Ribosome-binding factor A is a bacterial protein that helps the small ribosomal subunit mature.

Target sequence: MSARRAERVGEALREALAELLLREVKDPRVNSVTITSVRVTNDLGTAWVRFRCFGDNAAQERCLAGLRSAQRFLRGQLLRKLDLRRTPQLVFEIDHTLPEMERLSRALRDVTPED

The site comprises a helix running through Arg5 to Leu20, the helical residues Arg80 to Leu82, and the adjoining loop residues Asp83 and Leu84. The binder is a nanobody, numbered sequentially rather than by an antibody scheme.

Starting sequence: QVQLVESGGGSVQAGGSLRLSCAASGNTSSTRVVGWFRQAPGKEREGVAALHLLLDTTYYADSVKGRFTVSLDNAKNTVYLQMNSLKPEDTALYYCAAANSVFLREFKRAESINYWGQGTQVTVSA

All structures here are computer models, and every effect on binding is predicted from them, not measured. Each round is compared with the reference, the best design so far, which is initially the starting nanobody.

Round 1 combines T31V in CDR1 with D56G in CDR2, and predicted affinity is lower. Binder Thr31 has no stable contact, whereas Asp56 forms a salt bridge with target Arg8. The variant cannot be placed reliably. Losing the charge pair is a plausible cause, although this round does not separate the mutations.

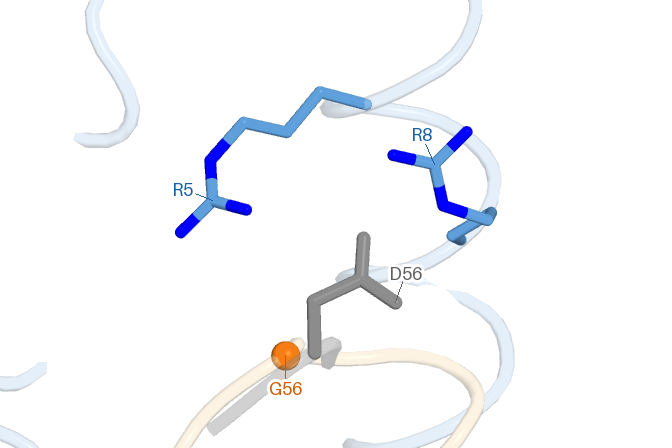
D56G beside target Arg5 and Arg8, with the old side chain in gray, the new in orange and target residues in blue. Here and below, any dashes link polar atoms that lie close in one sampled model; the discussion ignores those that don't recur across predictions.

In round 2, L55W is predicted to weaken binding sharply. Binder Leu55 lies against target Val9, Ala12, Leu82 and Leu84, and its backbone hydrogen-bonds to Arg5. No reliable pose emerges with tryptophan, whose rigid indole may be too large for this hydrophobic patch.

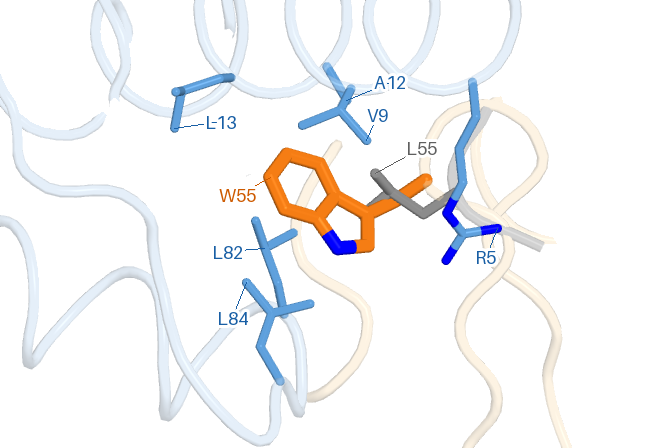
L55W with target Arg5, Val9, Ala12, Leu82 and Leu84.

Round 3 makes L104V in CDR3, and computed binding drops steeply. Binder Leu104 shares a main-chain hydrogen bond with target Lys81, while the variant's placement is uncertain. Valine has the same backbone atoms, so that contact does not explain the loss, though branching near the backbone could alter the loop.

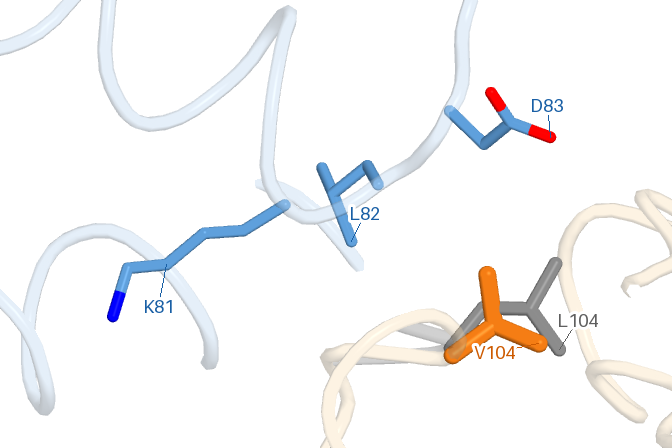
L104V with target Lys81, Leu82 and Asp83.

With R32T and F103W in round 4, the nanobody is much less likely to bind, by the model. Binder Arg32 forms a salt bridge with target Glu15, and Phe103 rests against Ala16, Glu19, Leu20, Lys81 and Leu82. The variant has no dependable pose; the missing charge, the larger ring or both could be responsible.

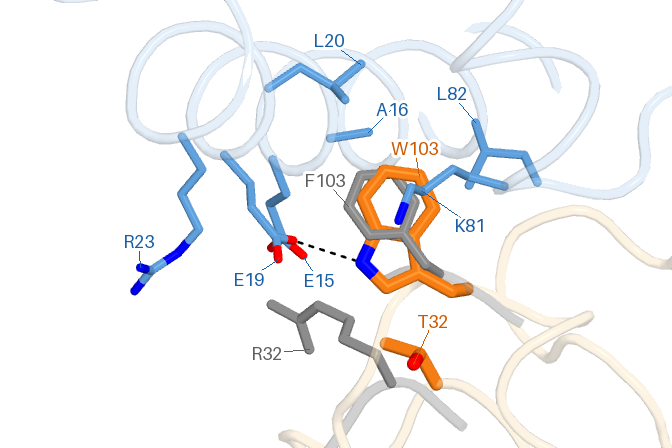
R32T and F103W with target Glu15, Ala16, Glu19, Leu20, Lys81 and Leu82.

Round 5 introduces D56N, and computed binding goes down. Asparagine is about the size of aspartate but cannot keep the salt bridge to target Arg8. The binding mode becomes uncertain, suggesting that shape and polarity cannot replace the negative charge.

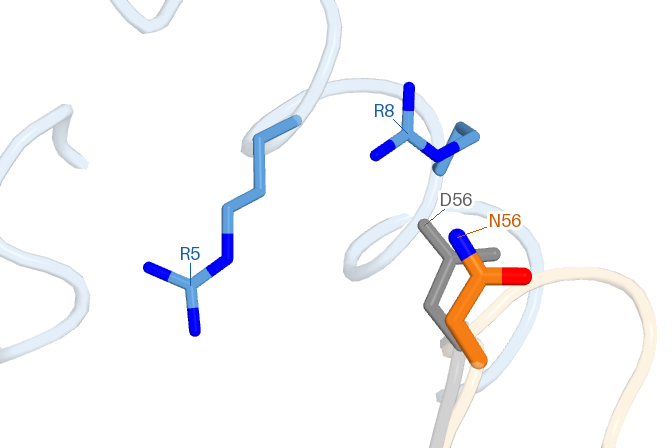
D56N near target Arg5 and Arg8.

R32A, in round 6, gives a far lower predicted affinity. Alanine has neither the reach to lie along target Glu15 nor the charge to pair with it, and no pose is convincing. Losing the arginine is thus sufficient for a large predicted penalty.

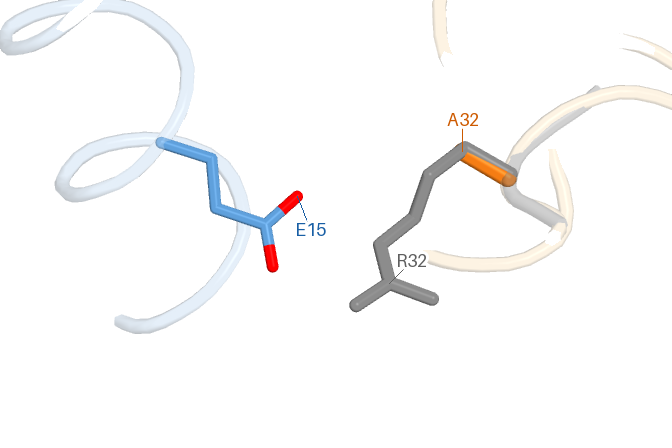
R32A near target Glu15, with the variant superimposed on the reference pose.

Round 7 tests D56G alone, which is predicted to weaken binding. The side chain that paired with target Arg8 is gone, and placement is again unreliable. Since glycine and asparagine both fall short, lost charge is a simpler explanation than added flexibility.

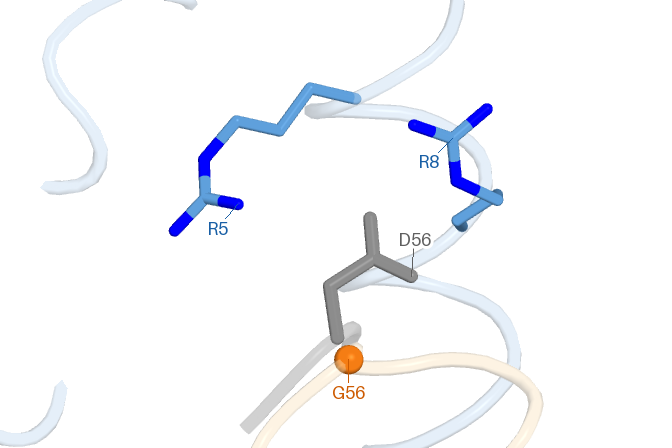
D56G beside target Arg5 and Arg8.

Round 8 pairs L55I with T57L in CDR2, and computed binding falls substantially. Isoleucine moves the branch of binder Leu55 nearer the backbone, possibly spoiling its fit between target Val9 and Leu82. Leucine removes the hydroxyl of binder Thr57, which only grazes target Leu82 and Asp83. The pose is unresolved, and neither mutation can be singled out.

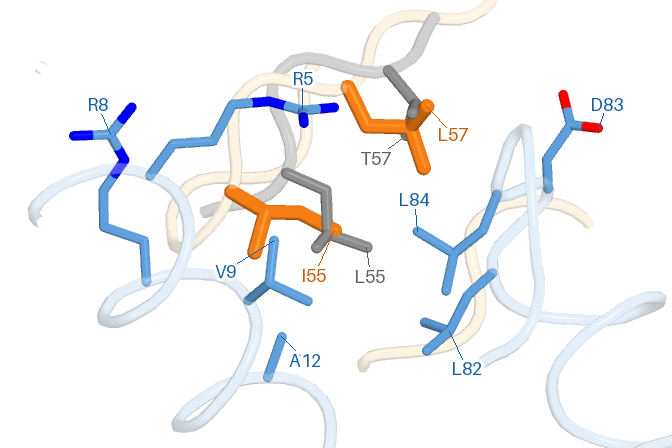
L55I and T57L with target Val9, Ala12, Leu82, Asp83 and Leu84.

Predicted affinity is lower for T57W in round 9. A large ring replaces threonine's light contact with target Leu82 and Asp83, but no trustworthy pose results. Bulk alone apparently adds nothing useful beside this loop.

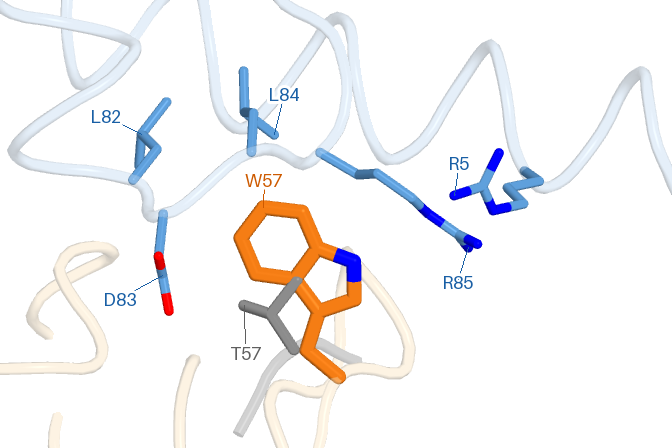
T57W with target Leu82, Asp83, Leu84 and Arg85.

L55H in round 10 makes binding much less likely, by the model. The variant finds no settled position on the target. Histidine's polar, flat ring is probably a poor substitute for leucine against target Val9, Ala12, Leu82 and Leu84.

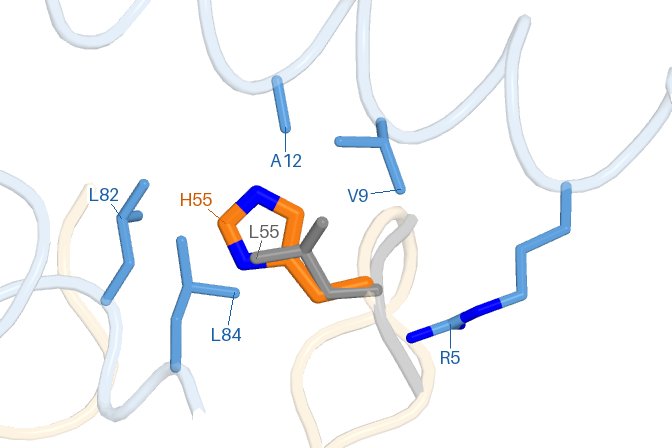
L55H, overlaid on the reference pose, with target Val9, Ala12, Leu82 and Leu84.

Round 11 makes L54Q in CDR2, and computed binding declines. Binder Leu54 covers target Glu11 and Ala12, with a backbone hydrogen bond to Arg8. Glutamine leaves the pose in doubt, perhaps because its amide suits the methyl group of Ala12 less well.

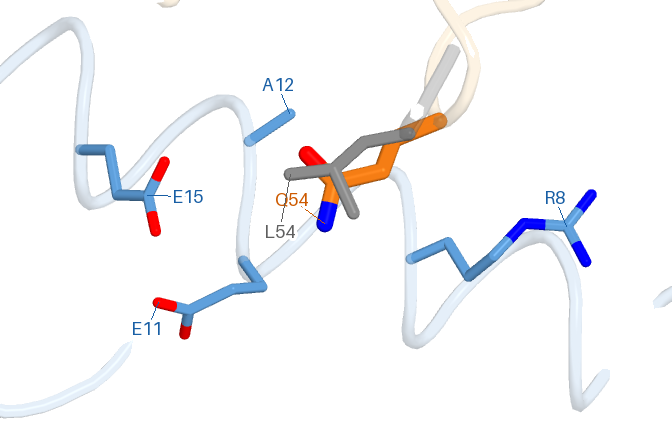
L54Q with target Arg8, Glu11, Ala12 and Glu15.

In round 12, F103L is predicted to weaken binding. Leucine remains hydrophobic, but the variant is not placed with confidence. Its smaller side chain may not span the surface that phenylalanine covers, from target Ala16 and Leu20 to Leu82.

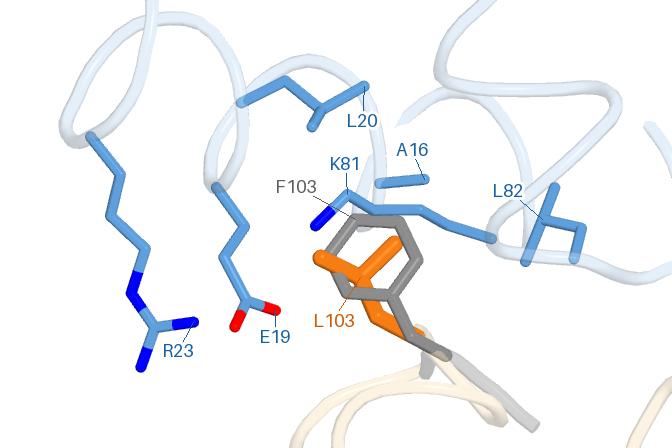
F103L with target Ala16, Glu19, Leu20, Lys81 and Leu82.

Round 13 joins T57D and F103Y, and predicted affinity is much lower. Aspartate puts a negative charge where threonine approached target Asp83, while tyrosine adds a hydroxyl to the ring that sat by Leu20 and Glu19. Either could be unfavorable, and without a reliable pose the cause stays open.

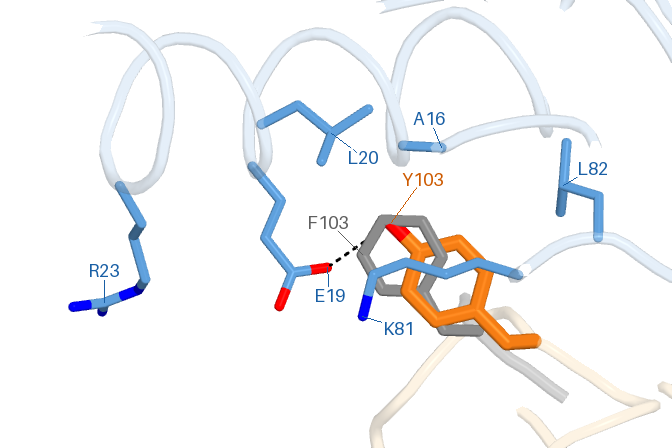
F103Y with target Ala16, Glu19, Leu20, Lys81 and Leu82.

Computed binding goes down markedly with L54D in round 14. No credible pose replaces leucine's contacts with target Glu11 and Ala12. Aspartate fares worse than glutamine did, plausibly because it both removes hydrophobic surface and repels Glu11.

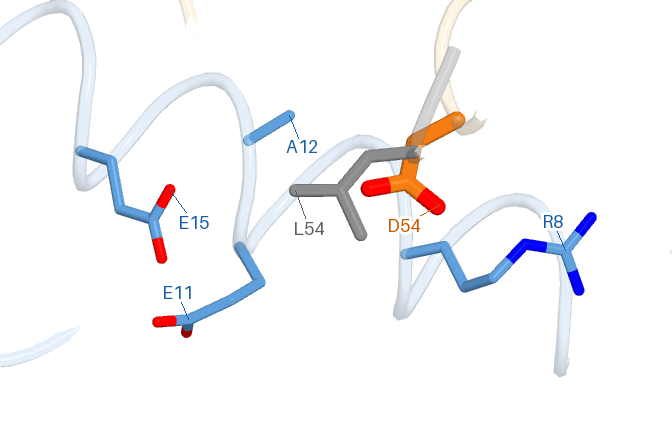
L54D with target Arg8, Glu11, Ala12 and Glu15.

Round 15 introduces T57N, which is predicted to strengthen binding greatly. Where threonine made only marginal contact, binder Asn57 hydrogen-bonds to the backbone of target Leu82 and Asp83. Its neutral amide seems to supply the right reach and donor group, which leucine and aspartate lack and tryptophan could offer only with much more bulk. This variant becomes the reference.

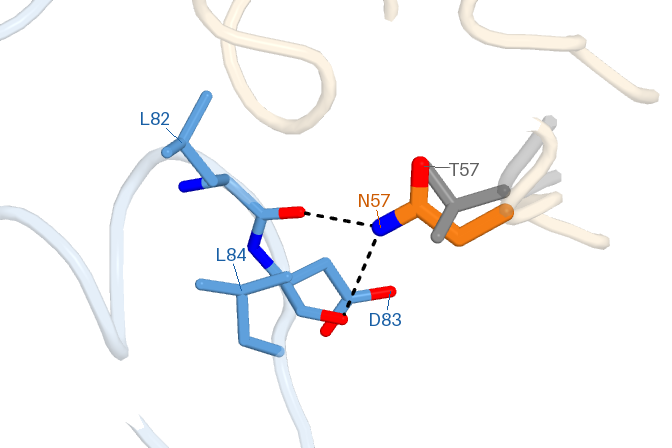
T57N with target Leu82, Asp83 and Leu84.

Round 16 adds L55M and the CDR3 mutation K108R, and predicted affinity is far higher. Binder Met55 keeps the backbone hydrogen bond to target Arg5 and the contact with Ala12, but touches Leu84 where the reference's leucine touched Val9 and Leu82. A flexible, unbranched chain may adapt here better than isoleucine or a ring. Binder Arg108 forms a salt bridge with target Asp83, whereas lysine had no lasting partner.

Elsewhere, the backbone of binder Leu53 gains a hydrogen bond to target Arg8, and binder Glu106 loses a salt bridge with target Arg23. The credit cannot be divided between the mutations, and both pass into the reference.

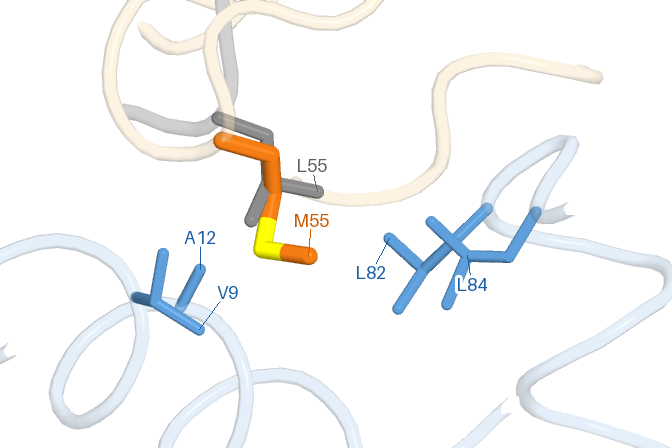
L55M with target Val9, Ala12, Leu82 and Leu84.

With A99Q in CDR3, round 17 sees computed binding go up. Neither alanine nor glutamine contacts the target consistently, but binder Arg105 regains a salt bridge with target Asp83 that the starting design also had. An indirect effect on the loop is possible, though the contacts do not establish one. The mutation is kept.

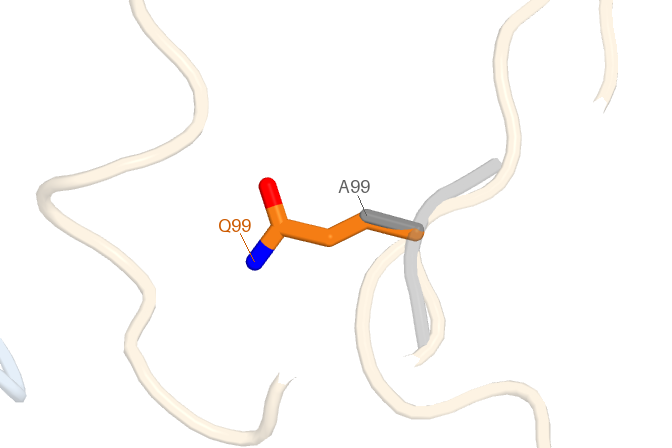
A99Q, with no target residue close enough to be drawn.

The best design overall carries L55M, T57N, A99Q and K108R. Its modelled interface is confident, and its predicted binding is far stronger than that of the starting nanobody.

Final sequence: QVQLVESGGGSVQAGGSLRLSCAASGNTSSTRVVGWFRQAPGKEREGVAALHLLMDNTYYADSVKGRFTVSLDNAKNTVYLQMNSLKPEDTALYYCAAQNSVFLREFRRAESINYWGQGTQVTVSA

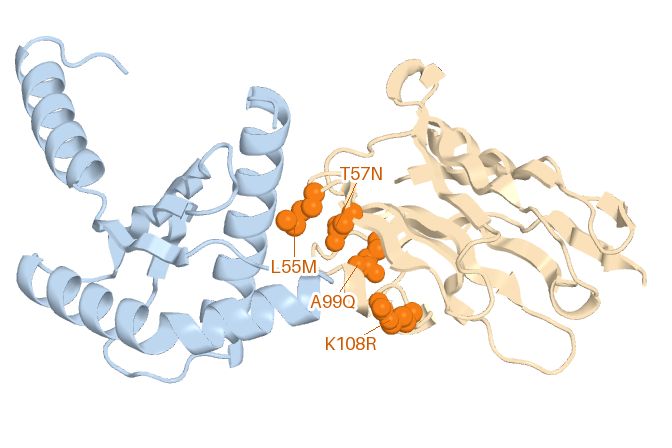
The final complex, with the target pale blue, the binder pale orange and the mutated side chains as orange spheres.

For this target, the predictions favor a hydrophobic center bordered by complementary charges. Binder Leu54, Met55 and Val102 surround target Ala12, with Met55 also reaching Leu82 and Leu84, while Phe103 bridges Ala16, Leu20 and Leu82. Position 54 is best left nonpolar, position 55 suits methionine or leucine, and no tested replacement improves on phenylalanine at 103.

Around this center, the model prefers binder Arg32 opposite target Glu15 and binder Asp56 opposite Arg8 and, in the final design, Arg5. Binder Arg105 and Arg108 both pair with target Asp83, although Arg105 also lies near the like-charged Arg80. The target's backbone matters too: binder Leu104 and Arg105 bond to it at Lys81, and Asn57, the clearest single predicted gain, at Leu82 and Asp83. The predictions argue against neutralizing positions 32 or 56, placing glutamine or aspartate at 54, rings at 55 or tryptophan at 57, and shortening Leu104 to valine.